Reading an antibody's grip on a thioredoxin family protein, one edit at a time

The target is a thioredoxin family protein from Paenibacillus, and the sequence here may be one domain of it. Members of this family typically do redox chemistry through a pair of closely spaced cysteines.

Target: MRLLKFYQENCAPCKSVDTFLKNNDVEFQDIHAFDQAHLSAAYAIGSVPTLILLNDDGNEVGRSIGFKPEEIKALVSQFLI

The binder is an antibody Fv, a heavy variable domain (HC) paired with a light one (LC). Residues are numbered straight along each chain as shown.

Starting design: VH: QVQLVQSGAEVKKPGASVKVSCKASGYTSPQNYIHWVRQAPGQGLEWIGKINTETDETHFNQKFEDRATLTVDRSTSTVYMELSSLRSEDTAVYYCAKLKLFGLAYWGQGTTVTVSS VL: DIQMTQSPSSLSASVGDRVTITCRTSGNIYNELAWYQQKPGKAPKLLIYNADELEDAVPSRFSGSGSGTDYTLTISSLQPEDFATYYCQHSWSSEWTFGGGTKVEIK

Folding the sequences together gives this model.
């Protein structure tokens, strides 16, 4: 599984998600929502931050939008097991 | 499964340095940090810091930032914690530990470091 | 910096007693709290993570509760093997902190 984090500059909740994941030793791939607009479109990203959890086949199995600690923990628990 | 095996006991003089090793083996998750925690005799647990074994990124308790160094030898899957300018109050058992989900479930056996004249 | 206050520092109890240990934080830690048991000469053992999630193979007499800044570890019926020191720990900020510990002694 892989965890994607869609972000942009000057985004306070993006920084909050970034810090939260790092404080819990969770690895993730940063994707700039504007610079990689084709990925934003492919995953239907409507706002940042958005976390996308992918299975080994590259298919989305869950997402979390915004900075929601309990929702993020539930999402990443699938990834950390 | 995951095992953390630490180097043996150390006896050091004040002003010296100590380097403790922690060899990790078994299943690894996407959580790539090894944490270091110490415990002085009769005292509580004190978090020292952590290192990402894939990127070398480190984070420290501010108390140790000037004296602690964390390094990784990826070829042997071994993390090293070096503490310099040792004092008698650095006498402690030093543990390496690793997260499972949101708790430190994996611990090394501990390494006793004694600092005495 | 998130400061942690664990209480009591020690307690005496009998087998079968209900034991309650508390941990208070200086700010909201969003359930980023773990509980550990430690016996003399041994590494700490994880009991509870994420405030109320029981670690694998930990007996169900252990439970965690609380939110925000107030968290509790409960042992519903104390057993002989539960005489140990217990620590809370938060992982909310970049500097992780353990509570001061609670020594549970035989009465």
């Amino acid at each position: 599984m892989r965890l994607l984090k869609f972000y942009q500059e000057n985004c306070a909740p993006c920084k909050s998600v970034d810090t939260f994941l790092k404080n819990n030793d969770v690895e993730f791939q940063d994707i700039h929502a504007f610079d990689q607009a084709h990925l934003s479109a492919a995953y239907a990203i409507g706002s940042v931050p958005t976390l996308i959890l992918l299975n080994d086949d590259g298919n989305e199995v869950g997402r979390s939008i915004g900075f929601k600690p309990e929702e993020i923990k539930a999402l990443v628990s699938q990834f950390l097991i | 499964q995951v095992q953390l095996v630490q180097s043996g006991a150390e006896v050091k003089k004040p002003g010296a340095s100590v380097k403790v090793s922690c060899k990790a083996s078994g299943y690894t998750s996407p959580q790539n940090y090894i944490h270091w925690v110490r415990q002085a005799p009769g005292q509580g647990l004190e978090w020292i810091g952590k290192i990402n074994t894939e990127t070398d990124e480190t984070h420290f308790n501010q108390k140790f930032e000037d004296r602690a160094t964390l390094t990784v030898d990826r070829s042997t899957s071994t993390v090293y914690m070096e503490l310099s300018s040792l004092r008698s109050e650095d006498t402690a058992v030093y543990y390496c530990a690793k997260l499972k989900l949101f708790g430190l479930a994996y611990w090394g056996q501990g390494t006793t470091v004694t600092v005495s004249s | 910096d998130i400061q942690m206050t664990q209480s009591p520092s020690s307690l005496s109890a009998s087998v079968g007693d209900r034991v309650t240990i508390t941990c208070r934080t200086s700010g909201n830690i969003y359930n980023e709290l773990a509980w550990y048991q430690q016996k003399p000469g041994k590494a700490p053992k994880l009991l509870i993570y994420n405030a109320d999630e029981l670690e694998d193979a930990v007996p169900s007499r252990f439970s965690g509760s609380g939110s925000g800044t107030d968290y509790t570890l409960t042992i519903s019926s104390l057993q002989p093997e539960d005489f140990a020191t217990y620590y809370c720990q938060h992982s909310w900020s970049s500097e992780w902190t353990f509570g001061g510990g609670t020594k549970v002694e035989i009465k």

Every structure and every verdict below is computed: candidates are ranked by how good their predicted interfaces look, and nothing has been measured. Whether any of them really binds is unknown.

In the starting model, the antibody sits on two helical stretches of the target and the loop that follows the first. HC K50 pairs its positive charge with target D25, and HC H35 hydrogen-bonds to the same residue. HC P30 and HC N52 bond to target E27, while HC Q31 reaches the backbone of target N24. HC L99, L101 and F102 form the middle of the contact, with L101 against target S77, L80 and I81, and F102 against N24 and K73. On the light side, LC E32 and LC N50 both engage target K73, and LC W92 lies against target F20, F67 and P69. Each candidate below changes the running best, which at first is this design.

Should I prioritize HC Q31N, an edit in CDR-H1, when choosing which binders to make? No, deprioritize it; predicted binding falls, and the running best stays as it is. HC Q31 hydrogen-bonds to the backbone of target N24 and rests against D25 and L80. N31 keeps only slight contact with D25 and E27. Asparagine carries the same amide on a shorter side chain, so the likely problem is reach. The backbone bond between HC P30 and target E27 also disappears, as does the contact of HC L101 with I81.

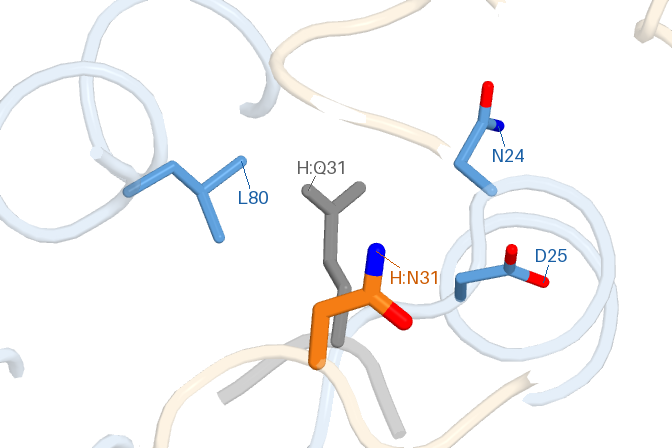
Close-up of HC Q31N, with the old side chain in gray, the new one in orange and target residues N24, D25 and L80 in blue. Only one of the repeated predictions is pictured each time, with dashes for its possible hydrogen bonds; the description keeps to bonds found in a majority of the models.

Would you expect HC Q31W, HC L101Q, HC F102E and LC S94F, made together, to help this binder engage the target? No, the set is expected to hinder engagement badly, and the running best is unchanged. Before the edits, HC Q31 holds N24, HC L101 and F102 cover the target's second helix, and LC S94 only grazes N23. Afterward the model finds no placement it can trust, so there are no new contacts to interpret. Two of the edits put polar or charged groups where hydrophobic ones sat, which may contribute, but the four changes cannot be separated here.

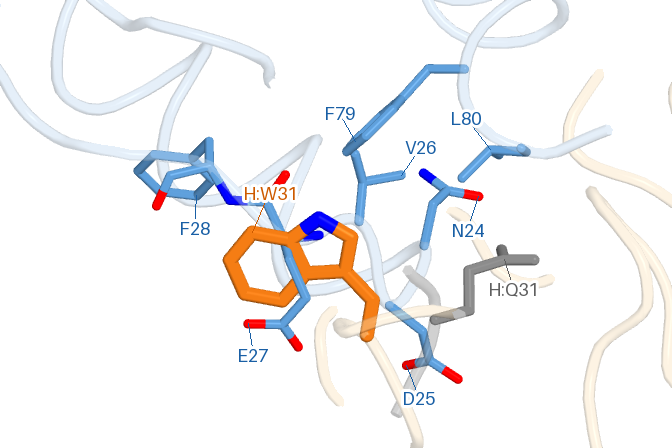
Close-up of HC Q31W, laid onto the earlier design's pose, with target residues N24, D25, V26, E27, F28, F79 and L80.

Answer with up, down, or flat: how does the LC E32N variant, in CDR-L1, affect predicted binding? Flat, so the running best stays. LC E32 has a salt bridge with target K73, a hydrogen bond to N24 and contact with F20. N32 keeps just one hydrogen bond, to K73. The backbone bond between HC P30 and E27 is lost as well. On paper that is a poorer list, yet the prediction hardly moves. Perhaps the salt bridge is exposed to water and worth little.

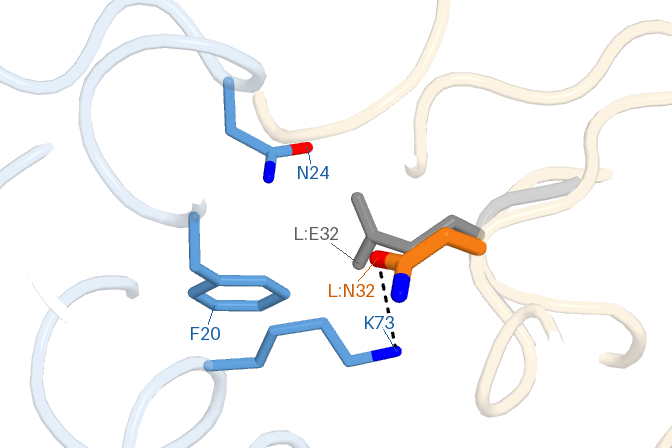
Close-up of LC E32N, with target residues F20, N24 and K73.

Should I prioritize HC S29V, at the edge of CDR-H1, when choosing which binders to make? No, deprioritize it; predicted binding falls, and the running best carries on unedited. HC S29 only brushes target L80, whereas V29 makes firm hydrophobic contact with it. Elsewhere, HC L101 lets go of I81 and LC Y30 lets go of P69. The new contact may simply not repay those two losses.

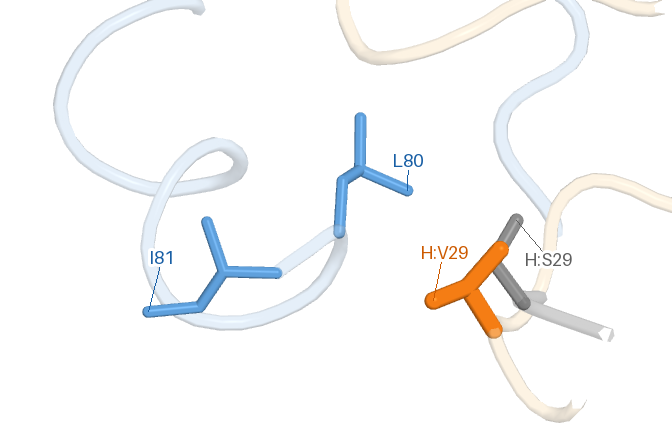
Close-up of HC S29V, with target residues L80 and I81.

Would you expect HC F102I, in CDR-H3, to help this binder engage the target? No, it is predicted to hinder engagement severely, and the running best is kept. HC F102 lies against target N24 and K73. With I102 the model no longer settles on a reliable placement, so its contacts cannot be read. Isoleucine is hydrophobic too, which suggests that greasiness alone is not enough and that the flat aromatic ring matters.

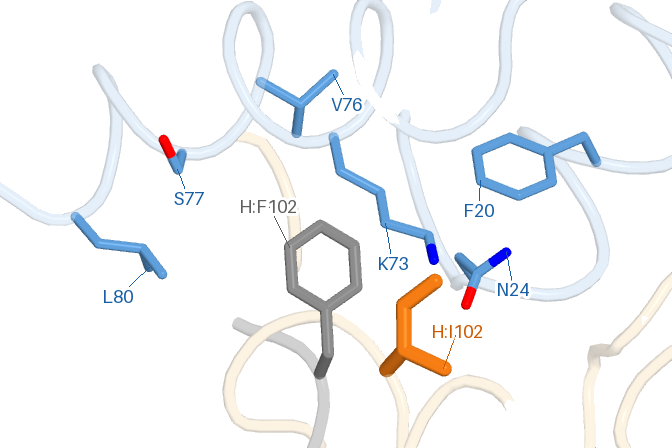
Close-up of HC F102I, with target residues F20, N24, K73, V76, S77 and L80.

Answer with up, down, or flat: how does the variant carrying HC L99R, LC E32N, LC N50Y and LC S94E affect predicted binding? Up, and this design becomes the running best. HC L99 touches N24 and D25. R99 keeps both contacts and adds a salt bridge with D25 and hydrogen bonds to N24 and to the backbone of N23. LC N50 bonds to K73, while Y50 lies against F20 and K73 and bonds to E70. LC N32 now bonds to N24, and LC E94 still only grazes N23. Nearby, HC F102 gains F20, LC Y30 gains F67 and LC E53 forms a salt bridge with K73, while HC L101 gives up S77 and I81. An arginine beside an acid and an aromatic ring beside F20 both make chemical sense, but the gain belongs to the group. Only LC E32N has been seen alone, and there it was neutral.

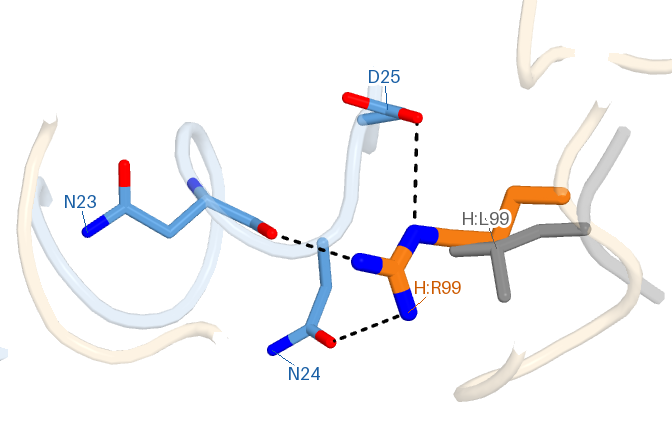
Close-up of HC L99R, with target residues N23, N24 and D25.

Should I prioritize LC S91G, in CDR-L3, when choosing which binders to make? No particular reason; predicted binding is about unchanged, and the running best stays. LC S91 only skims N23 and N24. G91, with no side chain, hydrogen-bonds to N23 through its own backbone, while HC R99 loses its bond to N24. One bond gained and one lost may roughly cancel.

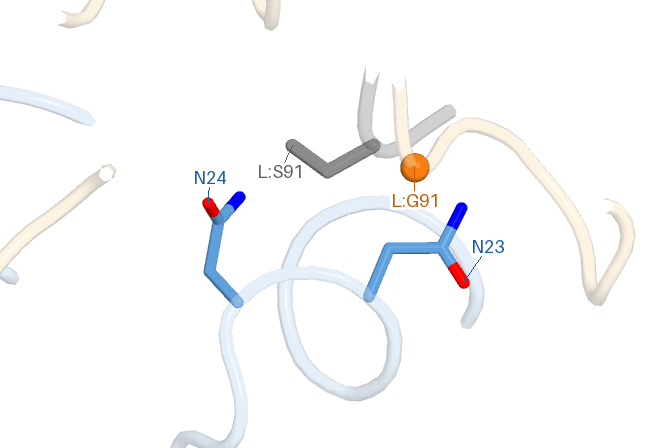
Close-up of LC S91G, with target residues N23 and N24.

Would you expect HC P30K, in CDR-H1, to help this binder engage the target? Yes, it is predicted to help, and the edited design becomes the running best. HC P30 shares a backbone bond with E27 and rests on F79 and L80. K30 keeps all of that, and its side chain adds a hydrogen bond to the backbone of F79. HC N32 also settles against E27. The likely benefit is a long polar side chain that adds a bond without giving up the old contacts.

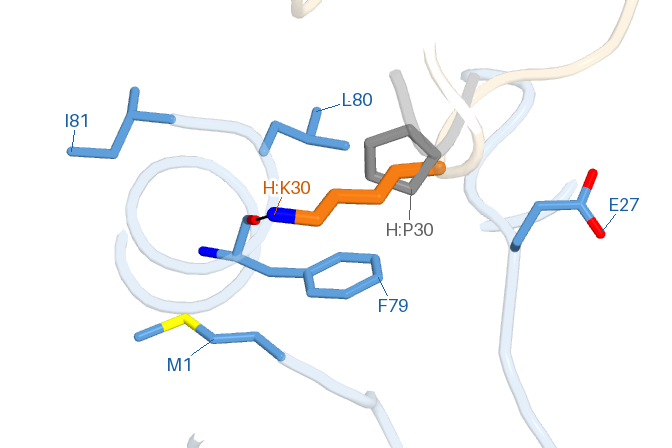
Close-up of HC P30K, with target residues M1, E27, F79, L80 and I81.

Answer with up, down, or flat: how does the LC Y50R variant, in CDR-L2, affect predicted binding? Down, and by a wide margin, so the running best keeps its tyrosine. LC Y50 lies against F20, E70 and K73 and hydrogen-bonds to E70. With R50 no dependable placement emerges. Arginine could in principle pair with E70, but it would also bring positive charge close to K73 and remove the ring next to F20.

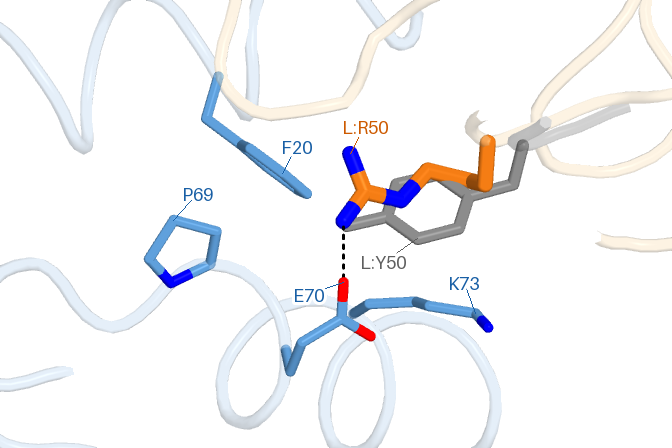
Close-up of LC Y50R, with target residues F20, P69, E70 and K73.

Should I prioritize HC F102T, in CDR-H3, when choosing which binders to make? No, deprioritize it; predicted binding falls steeply, and the running best is retained. By now HC F102 touches F20, N24, K73 and V76. T102 leaves the model without a placement worth reading. Threonine is small and has no ring, so it probably cannot fill the same space, which agrees with the isoleucine result at this position.

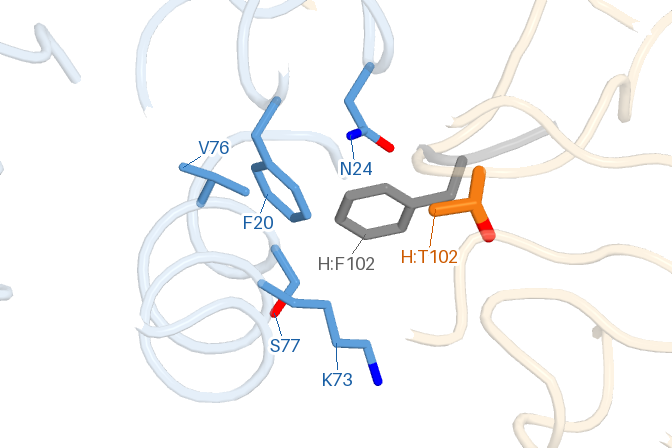
Close-up of HC F102T, with target residues F20, N24, K73, V76 and S77.

Would you expect HC S29T, in CDR-H1, to help this binder engage the target? No, predicted engagement seems unaffected, and the running best stays. HC S29 barely meets E27, and T29 has no lasting contact with the target. The backbone bond between HC K30 and E27 is lost, along with the contact of HC N32 with E27, and the contacts do not explain why this costs nothing. Threonine is close to valine in size but keeps serine's hydroxyl, so bulk alone may not account for the valine's poorer showing in the earlier design.

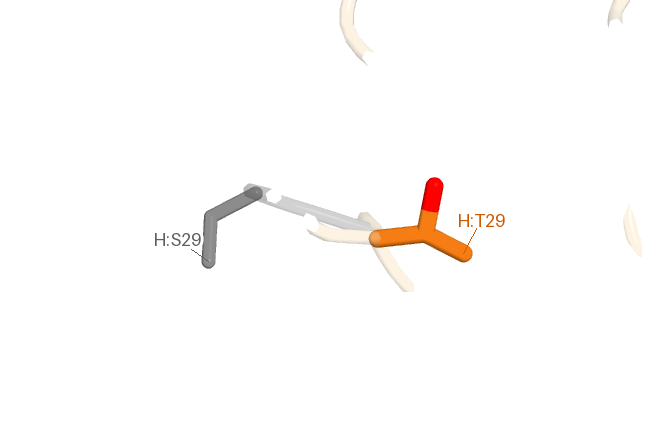
Close-up of HC S29T, with the old binder laid onto the new pose and no target residue close enough to be drawn.

Answer with up, down, or flat: how does the LC W96L variant, in CDR-L3, affect predicted binding? Up, and the edited design becomes the running best. LC W96 rests against target N23, while L96 has no lasting contact with the target at all. The contacts therefore do not explain the gain. It may be that the smaller side chain fits better within the antibody itself, but nothing here shows that.

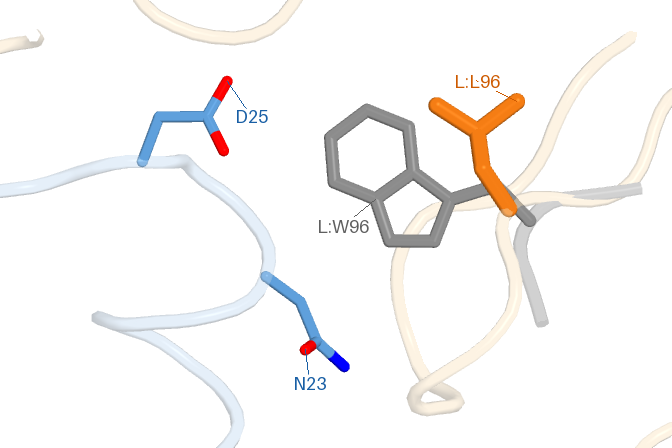
Close-up of LC W96L, with target residues N23 and D25.

Should I prioritize LC N31R, in CDR-L1, when choosing which binders to make? No particular reason; predicted binding is about the same, and the running best stays. LC N31 just grazes E70, and R31 forms a salt bridge with it. Opposite charges do attract, but a pair at a watery edge often gains little, since both partners must give up water.

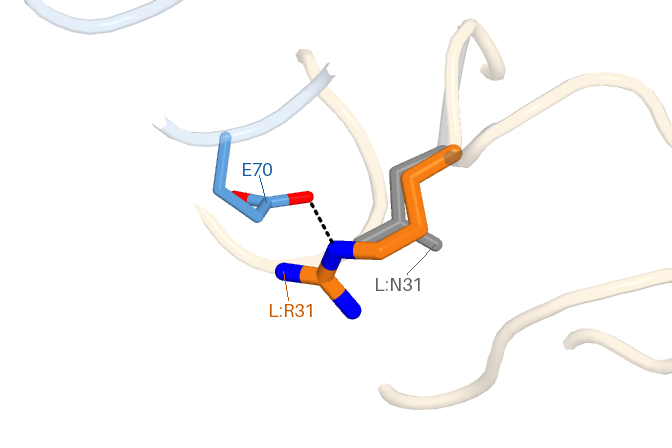
Close-up of LC N31R, with target residue E70.

Would you expect LC N32L, in CDR-L1, to help this binder engage the target? No, predicted engagement seems unaffected, and the running best stays. LC N32 hydrogen-bonds to N24, whereas L32 lies against F20. LC S91 picks up bonds to N24 and LC W92 reaches S16, while HC N32 leaves E27 and HC R99 loses its bond to the backbone of N23. A polar contact has been exchanged for a hydrophobic one, and the two may be worth about the same here.

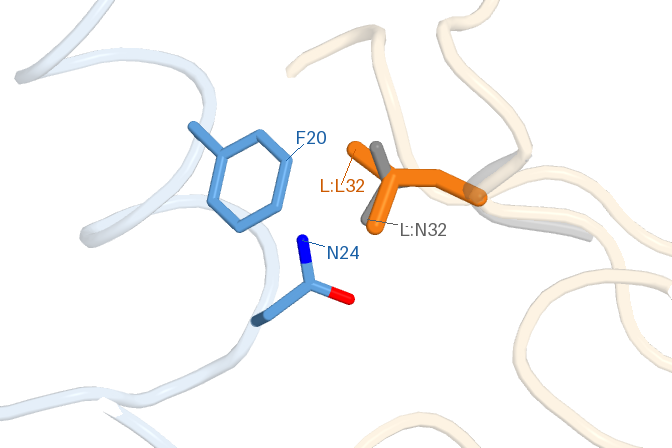
Close-up of LC N32L, with target residues F20 and N24.

Answer with up, down, or flat: how does the HC N32E variant, in CDR-H1, affect predicted binding? Flat, so the running best keeps its asparagine. HC N32 touches E27 and hydrogen-bonds to it. E32 has no lasting contact with the target, as might be expected when one acid faces another. The level result suggests that the original bond contributes little.

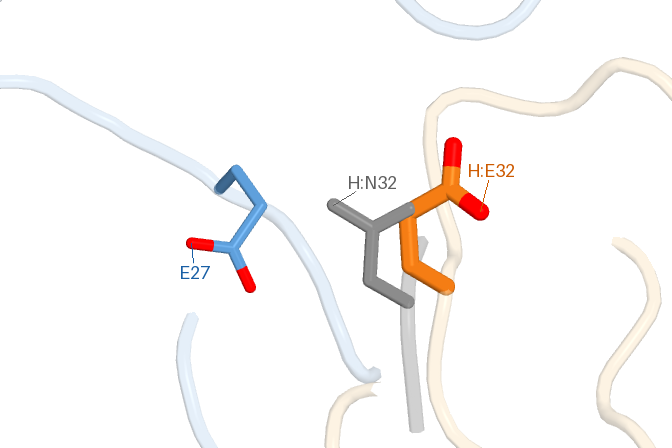
Close-up of HC N32E, with target residue E27.

Should I prioritize LC S93E, in CDR-L3, when choosing which binders to make? No particular reason; predicted binding is about unchanged, and the running best stays. LC S93 hydrogen-bonds to N23 through its backbone, and E93 does the same. A bond made by the backbone can survive a change of side chain, which probably accounts for the result.

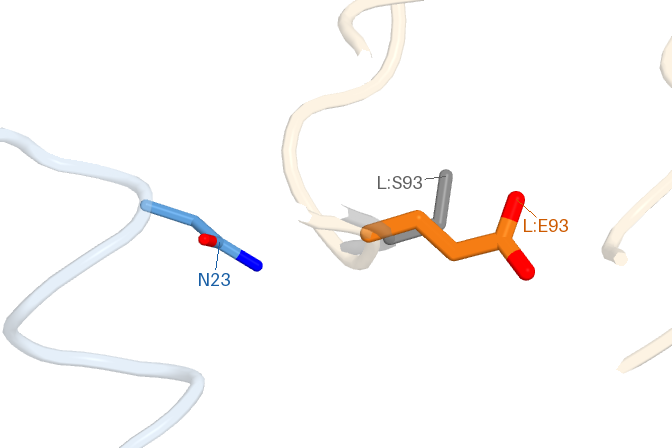
Close-up of LC S93E, with target residue N23.

Would you expect LC Y50N, in CDR-L2, to help this binder engage the target? No, it is predicted to hinder engagement severely, and the running best stays. LC Y50 touches F20, E70 and K73 and bonds to E70, but N50 touches only K73. LC Y30 gains a backbone bond to K73 and LC N32 moves against F20. In exchange, HC F102 leaves F20, HC N32 leaves E27 and LC E53 loses its salt bridge with K73. Asparagine is the starting design's own residue here, so in the present setting the tyrosine appears to carry real weight, probably through its large aromatic ring.

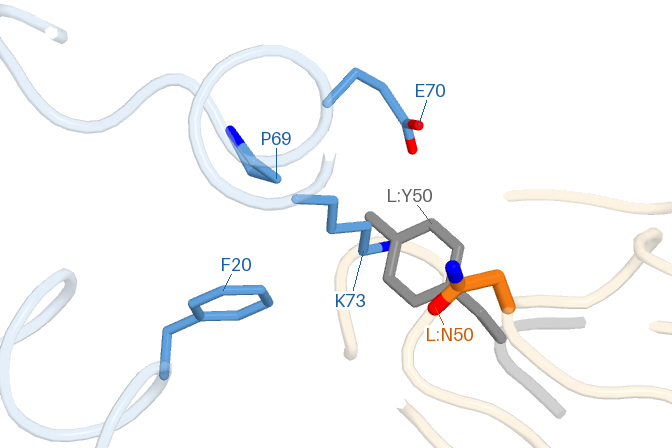
Close-up of LC Y50N, with target residues F20, P69, E70 and K73.

Answer with up, down, or flat: how does the LC N31K variant, in CDR-L1, affect predicted binding? Flat, and the running best stands. LC N31 just grazes E70, and K31 forms a salt bridge with it, as the arginine did. Two different positive side chains give the same level result, so charge pairing at this spot seems to add little.

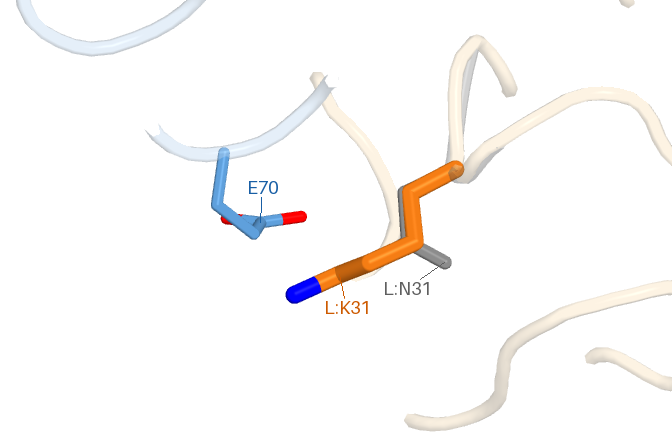
Close-up of LC N31K, with target residue E70.

That was the last candidate. The overall best is the design that carries HC L99R, LC E32N, LC N50Y and LC S94E, then HC P30K, then LC W96L. It is predicted to be far better than the starting design.

Final design: VH: QVQLVQSGAEVKKPGASVKVSCKASGYTSKQNYIHWVRQAPGQGLEWIGKINTETDETHFNQKFEDRATLTVDRSTSTVYMELSSLRSEDTAVYYCAKRKLFGLAYWGQGTTVTVSS VL: DIQMTQSPSSLSASVGDRVTITCRTSGNIYNNLAWYQQKPGKAPKLLIYYADELEDAVPSRFSGSGSGTDYTLTISSLQPEDFATYYCQHSWSEELTFGGGTKVEIK

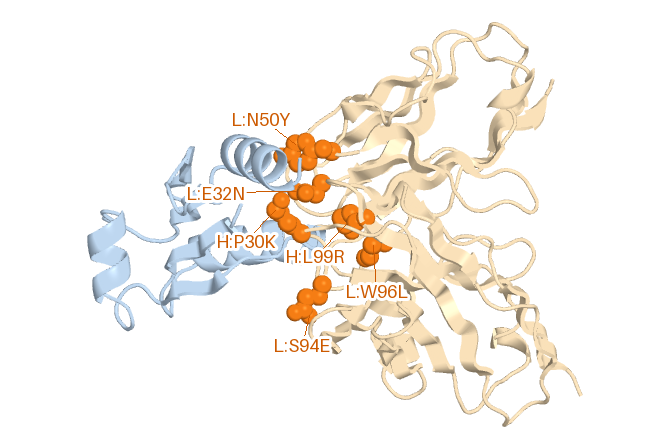
The whole final complex, with the target in pale blue, the binder in pale orange and the side chains that differ from the start shown as orange spheres.

What does this target want from a binder? The predictions favor an aromatic residue at HC 102, set against F20, N24, K73 and V76. Isoleucine and threonine there each undo the model. They also favor tyrosine at LC 50, where a ring meets F20 and a polar group meets E70; in the improved design, neither arginine nor asparagine can replace it.

At the loop after the first helix, D25 invites positive charge. HC K50 supplies it throughout, and HC R99 adds more, though R99 arrived with other edits and its own share is unknown. HC 31 favors glutamine, long enough to reach the backbone of N24, over the shorter asparagine. HC 30 favors lysine, which bonds to the backbone of F79 while staying against that residue. LC 96 favors leucine over tryptophan, for reasons the contacts do not show.

Other positions look forgiving. LC 31, 32, 91 and 93 and HC 32 each accept the single changes tried with little predicted effect, so they are poor places to look for large gains but may leave room for other needs. HC 29 tolerates threonine but not valine, although the two were tried in different settings.

The things to avoid are losing the ring at HC 102 or LC 50, shortening HC Q31, and counting on a new salt bridge to E70 from LC 31 to improve binding. A longer list of contacts is not a reliable guide either: some edits here gain contacts without any predicted benefit, and one improves the prediction while losing its own.